Designing a minibinder against a GspE N-terminal domain

The target is a GspE N-terminal domain-containing protein of the type II secretion system, from an Omnitrophica bacterium.

Target sequence: MAARKLKVKLGEILIQIGSLNLEQLKEVLTLQQMSPSKLIGEILIEKGYLQKEDIDTALVIQQGYPYLNISHYKIEPKILRKFPLDLMVKFKFVPLDLVGDVLTIAVGSFSYKSVILKKLKHYKVRIFISTYKEIREVLENYYG

The starting design is a helical minibinder of 79 residues: MSKEEQRRLLEEIFDEWLEQFKRKVRERREAGYPQEYLDQLYETYEYAFEVSKEKYGFDEEIHESFLERFKERLREEIQ

Folding the sequences together gives this model.
Amino acid sequence: MAARKLKVKLGEILIQIGSLNLEQLKEVLTLQQMSPSKLIGEILIEKGYLQKEDIDTALVIQQGYPYLNISHYKIEPKILRKFPLDLMVKFKFVPLDLVGDVLTIAVGSFSYKSVILKKLKHYKVRIFISTYKEIREVLENYYG
Amino acid sequence: MSKEEQRRLLEEIFDEWLEQFKRKVRERREAGYPQEYLDQLYETYEYAFEVSKEKYGFDEEIHESFLERFKERLREEIQ
């Protein structure tokens, strides 16, 4: 599946994925008006509202990769057992569905995409972007 | 693989995957997922069926007939 580019402002994506709320965004936009040389992301990090990883995730979604909130996603245990837990933890991904050779995964850090795809080269892989928090929570739910 | 064997295998794949799809659609509706997530599931099953031609070396005409029927049945489930 090819990524589609989206023309959506970063702040809207951050709200969509639950990293930011509207009140926080309004505050940061006001602060930026008083310090125009700072980027919105810099102010968000300075205020402690989010981390660089949240911004990186939102940027990948802005580039067109689909976001999926997996917090309540039901993963069949037989699919989970096909992948070592340490692999999922290390590279921050979970399998969602396996249909024939088509494996759908959620990825919490795009920096591992090439390594993940190399490890999964025997599948035709479909990727959704999820937050690292969501990935961690799902793994804790099944293994914790 | 003979054409008769191809049709048998396609029928098995069709039935198994449609049943799985129906169950997953039901589960996602019960969990309150929006329609776009059902549409994404449709795309997953459609793609999986599409690539099965290359994997098994199915005759194009036979495979296309099953694929068209499969897509119709999938759409019925997510309308």

The target site combines strand residues L96 to V99, V102, T104, K124, R126 and F128 with loop residues P66 to K74, E76, G100 and D101. Every residue named below with a number of 66 or higher belongs to the target, and the rest belong to the binder. All structures and binding effects here come from computation, and none has been measured. Each design is made from, and compared with, the baseline, meaning the best design so far.

1. Problem: What does K24→H, in helix 1, do to the starting design? Solution: The design ranks far worse, and the baseline stands. K24 forms a salt bridge with target D97, whereas histidine only grazes D97 and E76. Shorter and mostly uncharged, it is probably a poor partner for this acidic patch.

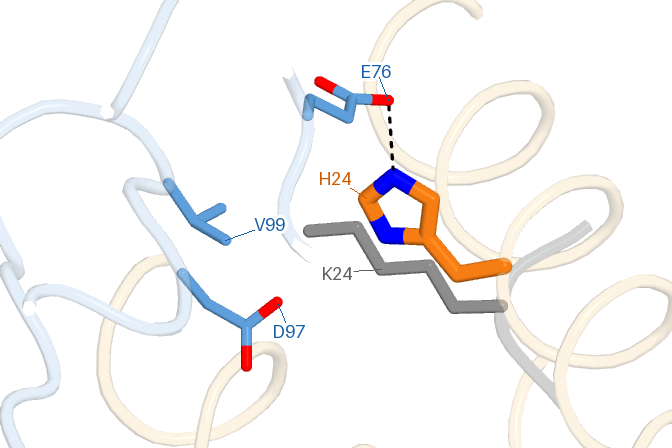
K24→H near target E76, D97 and V99, with the old side chain gray, the new one orange and target residues blue. The close-ups each come from a single predicted structure, whose polar contacts are dashed; only those that persist from model to model count as bonds in the text.

2. Problem: How do Q20→K in helix 1 and V51→R in helix 2 fare together? Solution: The design ranks better and becomes the baseline. Q20 has no lasting contact, but K20 forms salt bridges with target E76 and D97 and a hydrogen bond to the L98 backbone. R51 keeps valine's contact with target K124, despite their like charges, and adds a salt bridge to D101. Binder K24 and R28 lose their bridges to D97, while Y45 gains a hydrogen bond to it. Both new charges meet acidic partners, though their separate contributions are unresolved here.

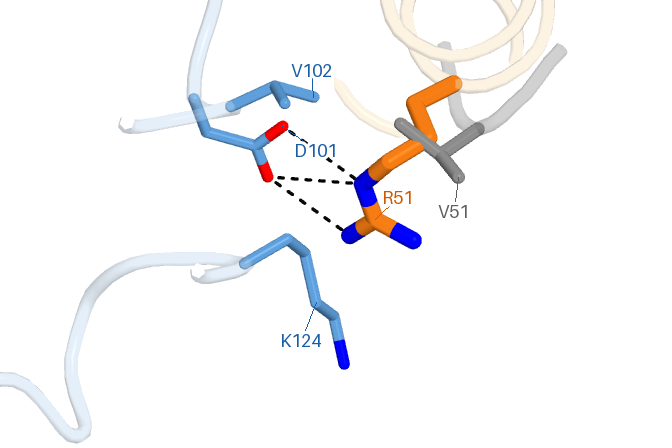
V51→R beside target D101, V102 and K124.

3. Problem: What follows from Y47→E with the reversion R51→V, both in helix 2? Solution: The calculation disfavors the pair, and neither is kept. E47 still touches target V102 and gains a salt bridge with R126, but loses tyrosine's contact with K124. V51 gives up the bridge to D101, which binder K55 takes over. The new ion pairs apparently do not repay the losses, and either mutation could be responsible.

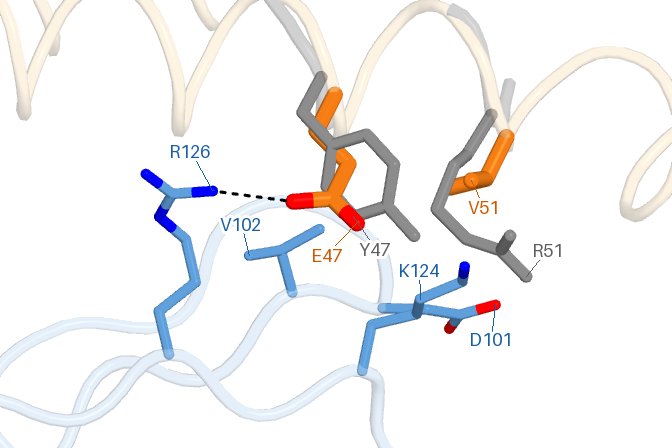
Y47→E and R51→V with target D101, V102, K124 and R126.

4. Problem: How does K20→E combined with Y47→L compare with the baseline? Solution: The combination is predicted to be about neutral, so the baseline is unchanged. E20 loses lysine's bonds to target E76, D97 and L98 and merely brushes K78, while binder K24 and R28 resume their bridges to D97. L47 lies against V102 and K124, as tyrosine does. The mutations may each matter little, or they may cancel.

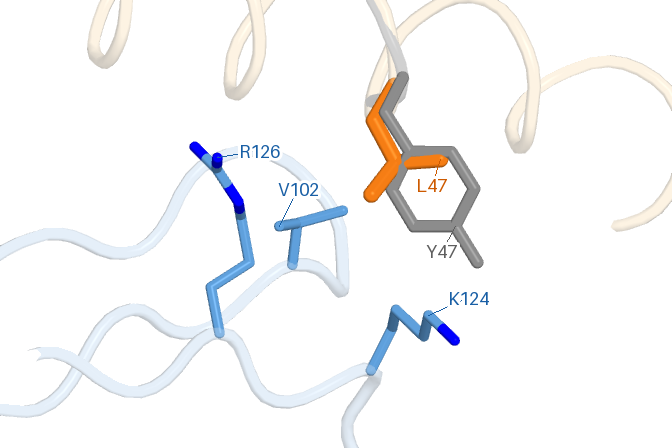
Y47→L beside target V102, K124 and R126.

5. Problem: What does Y47→L do alone? Solution: This design ranks better and is the new baseline. Leucine retains the contacts with target V102 and K124 and adds R126. The backbone of binder Q40 gains a hydrogen bond to R126, and R51 no longer holds its charge close to that of K124. A compact hydrophobic side chain seems to suit valine and the aliphatic stems of these basic residues. In design 4, then, K20→E probably cancels this benefit.

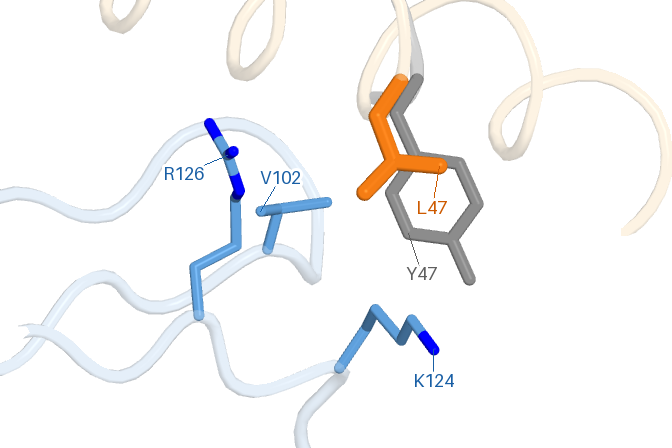
Y47→L against target V102, K124 and R126.

6. Problem: What is the effect of D39→N and Q40→F, neighbors in helix 2? Solution: The design is less likely to bind, by the model, and is set aside. Position 39 makes no lasting contact in either form. F40 keeps glutamine's contact with target F128 and its backbone bond to R126, and its ring also meets T104 and R126. Elsewhere, binder Y33 loses its bond to the N69 backbone, Y45 its bond to D97, and E27 its contact with K74. Local packing may come at the expense of the wider fit.

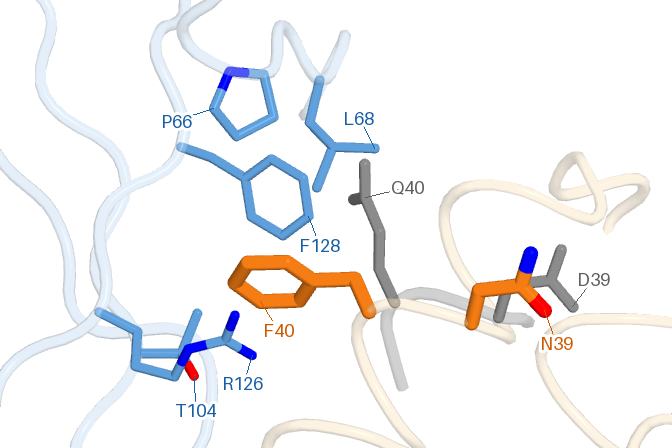
Q40→F and D39→N with target P66, L68, T104, R126 and F128.

7. Problem: How does the binder respond to Y33→L, in the loop after helix 1, plus A48→F in helix 2? Solution: It ranks far worse, and the baseline stays. In the baseline, Y33 rests against target N69, H72 and Y73 and hydrogen bonds to the N69 and H72 backbones, while A48 nestles against V99 and V102. The variant cannot be placed reliably on the target, so its contacts are unknown. A missing hydroxyl and added bulk are both plausible causes.

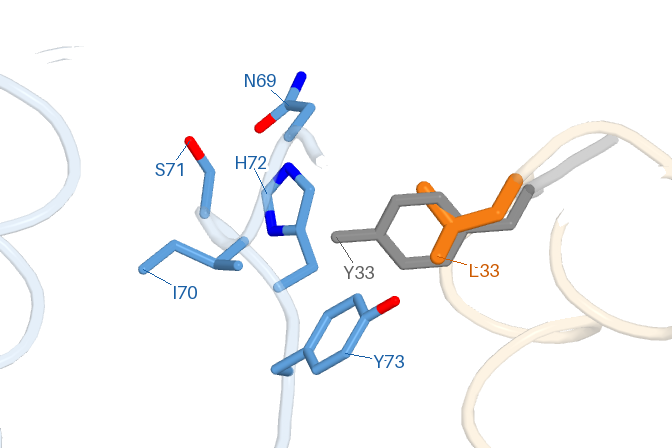
Y33→L, with the variant laid onto the earlier design's pose, beside target N69, I70, S71, H72 and Y73.

8. Problem: What happens when Q40→F is paired with S65→G in helix 3? Solution: The pair is predicted to be deleterious and is dropped. Neither serine nor glycine at 65 engages the target. F40 again lies against target T104, R126 and F128, and the bonds from binder Y33 to N69 and Y45 to D97 again disappear. The resemblance to design 6 points toward their shared mutation.

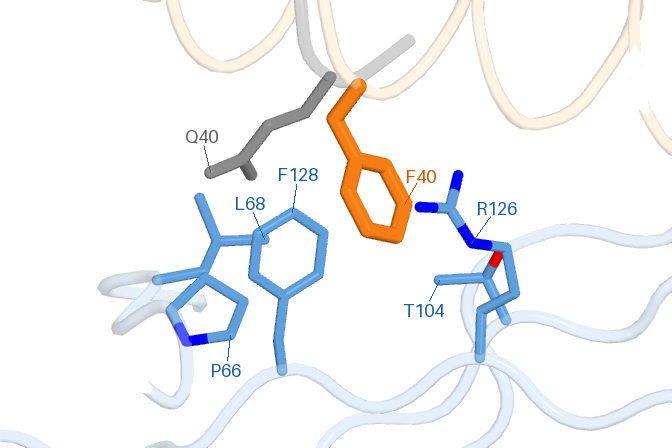
Q40→F among target P66, L68, T104, R126 and F128.

9. Problem: How do the charge-preserving mutations K24→R and R51→K fare? Solution: The calculation strongly disfavors them, so the baseline holds. K24 lies against target D97, which R24 scarcely reaches. K51 keeps the salt bridge to D101 but loses arginine's contact with K124, and the bond from the binder Q40 backbone to R126 also goes. Shape seems to matter as well as charge, although the loss cannot be assigned to either position.

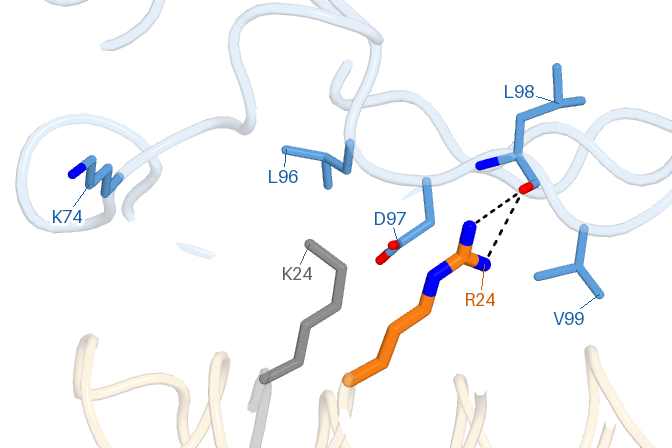
K24→R near target K74, L96, D97, L98 and V99.

10. Problem: What does Q40→F do by itself? Solution: It ranks worse and is not adopted. The changes match those of designs 6 and 8: the ring adds contacts with target T104 and R126, while binder E27, Y33 and Y45 lose interactions with K74, N69 and D97. This mutation is therefore enough to account for those outcomes. Extra hydrophobic contact at one spot need not improve the whole interface.

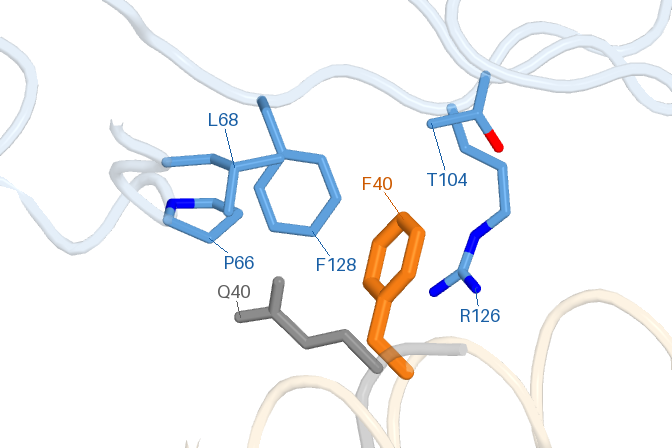
Q40→F with target P66, L68, T104, R126 and F128.

11. Problem: What comes of the reversion K20→Q together with Q40→D? Solution: By the model, the design is less likely to bind, and neither mutation is retained. Q20 gives up the bonds to target E76, D97 and L98. Binder R28 bridges to D97 again, but Y45 lets go of it. D40 still touches F128, yet loses the backbone bond to R126 and forms no salt bridge with it. Both positions lose interactions, so either may contribute.

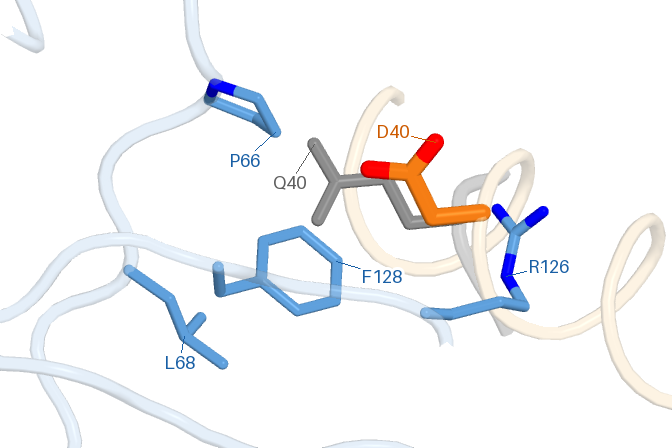
Q40→D near target P66, L68, R126 and F128.

12. Problem: What is the effect of L41→I in helix 2? Solution: The design ranks worse, leaving the baseline in place. Leucine only skims target D97, and isoleucine makes no lasting contact, which hardly explains the result. Isoleucine's beta-branching may suit the helix or the binder's own packing less well.

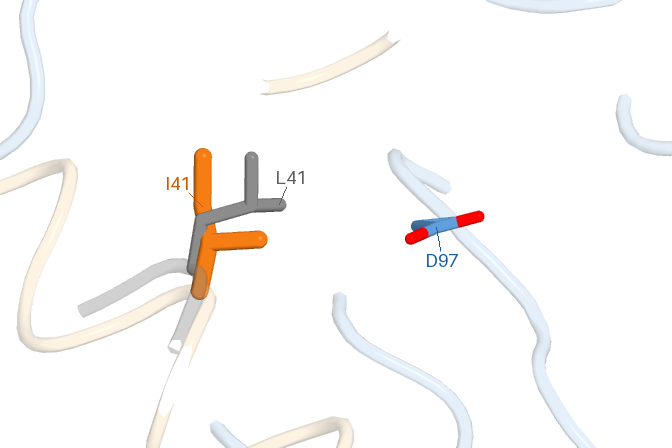
L41→I near target D97.

13. Problem: How does Q40→S compare? Solution: The mutation is predicted to be strongly deleterious and is discarded. Serine preserves both the backbone bond to target R126 and the contact with F128, but the binder shifts on the target. Binder K20 loses its bonds to D97 and L98, and R23 its salt bridge to E76. The local contacts do not explain this. Glutamine's size may help set the binder's position, with serine too small and phenylalanine too bulky.

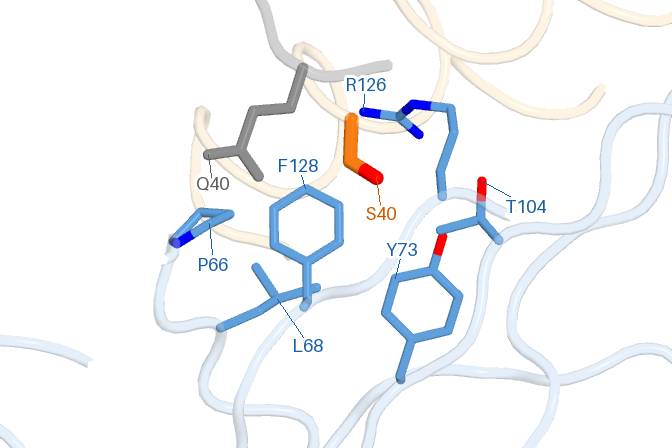
Q40→S with target P66, L68, Y73, T104, R126 and F128.

14. Problem: What happens with Y33→V in the loop and Y37→I in helix 2? Solution: The calculation disfavors this design, and the baseline remains. V33 loses tyrosine's hold on target N69, H72 and Y73. Y37 lies against L68 and Y73 and hydrogen bonds to the N69 backbone, whereas I37 touches F128 instead. These shorter side chains probably lack the reach and the hydroxyls that the target loop calls for, though their effects are not separated.

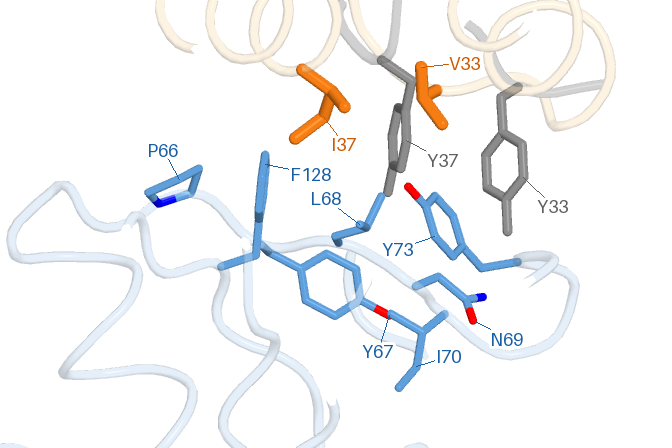
Y37→I and Y33→V with target P66, Y67, L68, N69, I70, Y73 and F128.

15. Problem: What does Y45→F, in helix 2, change? Solution: The design ranks far worse and is not carried forward. The ring still rests on target V99, but without a hydroxyl it cannot hydrogen bond to D97. Binder E27 also loses contact with K74. Since only the hydroxyl is removed, its bond to D97 is the likeliest explanation.

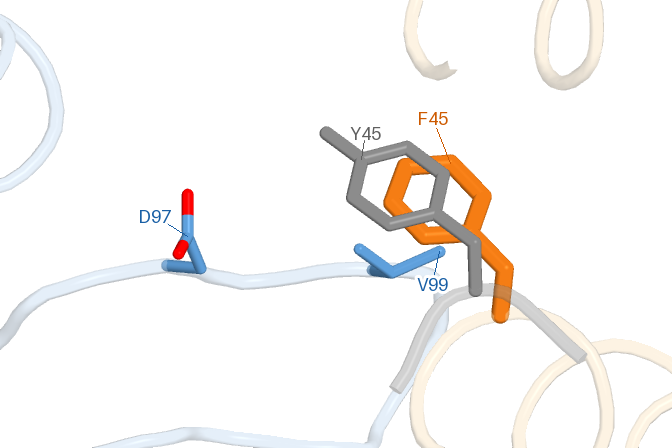
Y45→F beside target D97 and V99.

16. Problem: How does A48→V fare? Solution: The model makes this design much less likely to bind, so alanine stays. A48 touches both target V99 and V102, while valine keeps only V99. The binder moves, parting W17 from G100 and K20 from D97 and L98, and bringing E27 near the like-charged E76. Helix 2 seemingly sits too close to the target here to admit a branched side chain.

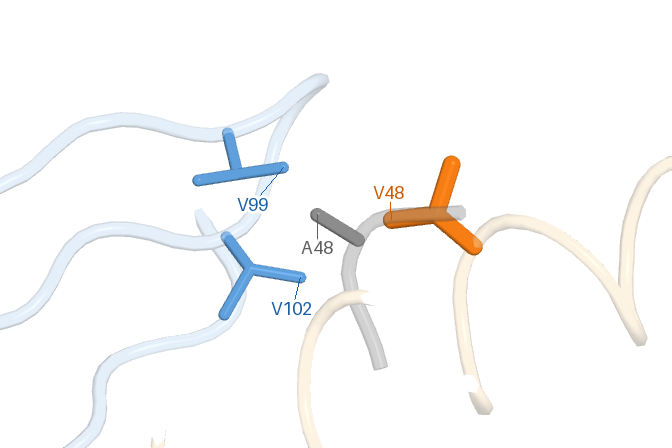
A48→V against target V99 and V102.

17. Problem: What is the result of K20→F? Solution: It is predicted to be deleterious, and the baseline keeps its lysine. Phenylalanine finds no lasting partner, forfeiting the bonds to target E76, D97 and L98. As with glutamate and glutamine here, binder R28 bridges to D97 and Y45 loses its bond there. This suggests that lysine both complements the acidic patch and supports the neighboring hydrogen bond.

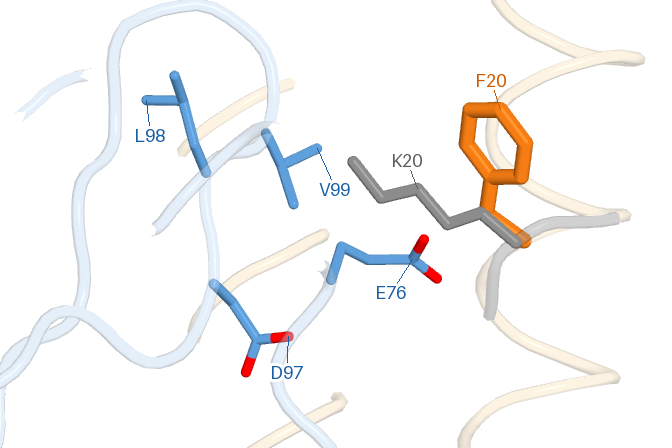
K20→F near target E76, D97, L98 and V99.

18. Problem: What does A48→F do alone? Solution: It ranks far worse and is rejected. The binder settles in a different position, where F48 has no lasting target contact and binder T44 meets V99 and V102 instead. As with valine, W17 leaves G100 and K20 leaves D97 and L98. Crowding is the probable cause, and this mutation could by itself explain the poor ranking of design 7.

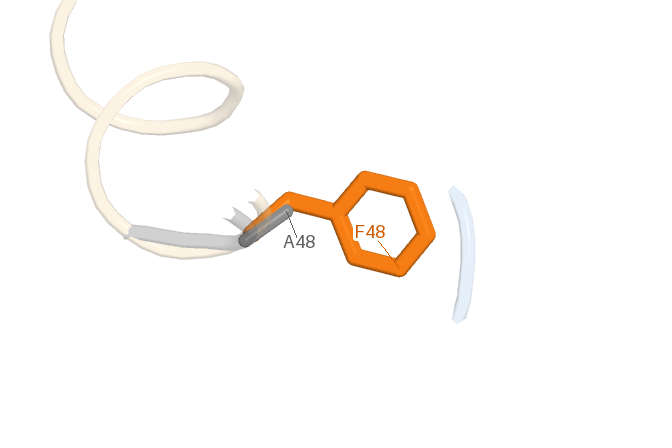
A48→F, with the old binder laid onto the new pose and no target residue close enough to be drawn.

19. Problem: How does Y37→F compare with the baseline? Solution: The calculation disfavors it, and tyrosine is retained. F37 keeps target L68 and gains Y67, but loses Y73 and the hydrogen bond to the N69 backbone. The bond from the binder Q40 backbone to R126 also disappears. The hydroxyl appears to secure the ring against the target loop, consistent with design 14.

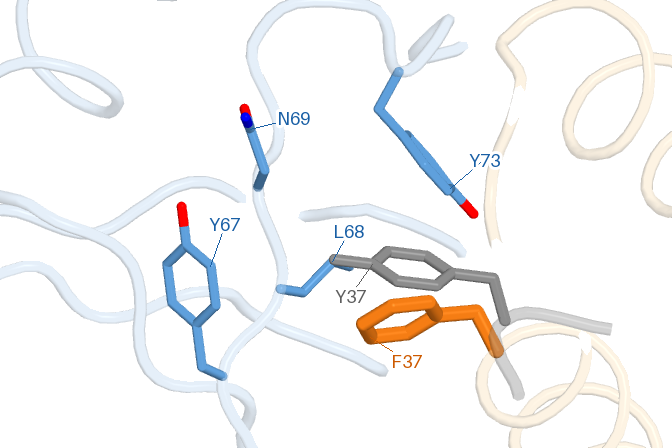
Y37→F with target Y67, L68, N69 and Y73.

The best design overall is design 5, carrying Q20→K, Y47→L and V51→R. It ranks far better than the starting design, and its interface is predicted with confidence.

Final sequence: MSKEEQRRLLEEIFDEWLEKFKRKVRERREAGYPQEYLDQLYETYELAFERSKEKYGFDEEIHESFLERFKERLREEIQ

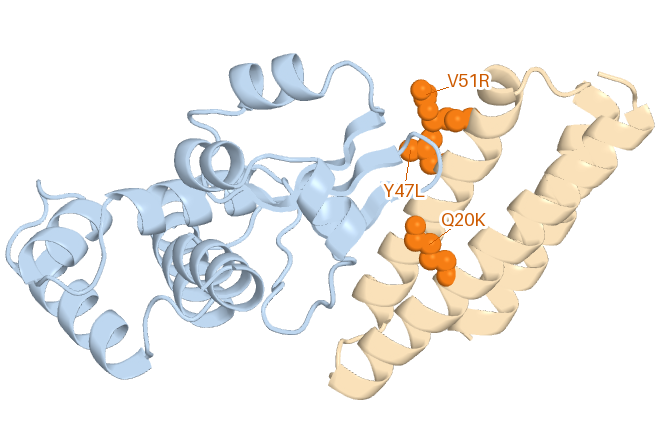
The final complex, with the target pale blue, the binder pale orange and side chains that differ from the start as orange spheres.

The predictions favor a binder that meets the target's acidic residues with positive side chains: K20 at E76 and D97, with K24 alongside, and R51 at D101, although R51 is never varied alone. On the hydrophobic strand surface around target V99 and V102, they favor a small alanine at binder position 48 and a leucine at 47. Tyrosines supply both packing and hydrogen bonds, with Y45 bonding to target D97 and Y37 to the N69 backbone. Y33 grips the same target loop, though it is changed only in combination. Beside target R126 and F128, glutamine is the preferred residue among those tried at binder position 40.

The calculations argue against enlarging A48, removing the hydroxyl of Y37 or Y45, giving up the positive charge at 20 or 24, and replacing Q40 with phenylalanine or serine. Even conservative mutations, such as L41→I or the paired K24→R and R51→K, are disfavored, so a side chain's shape appears to count alongside its chemistry.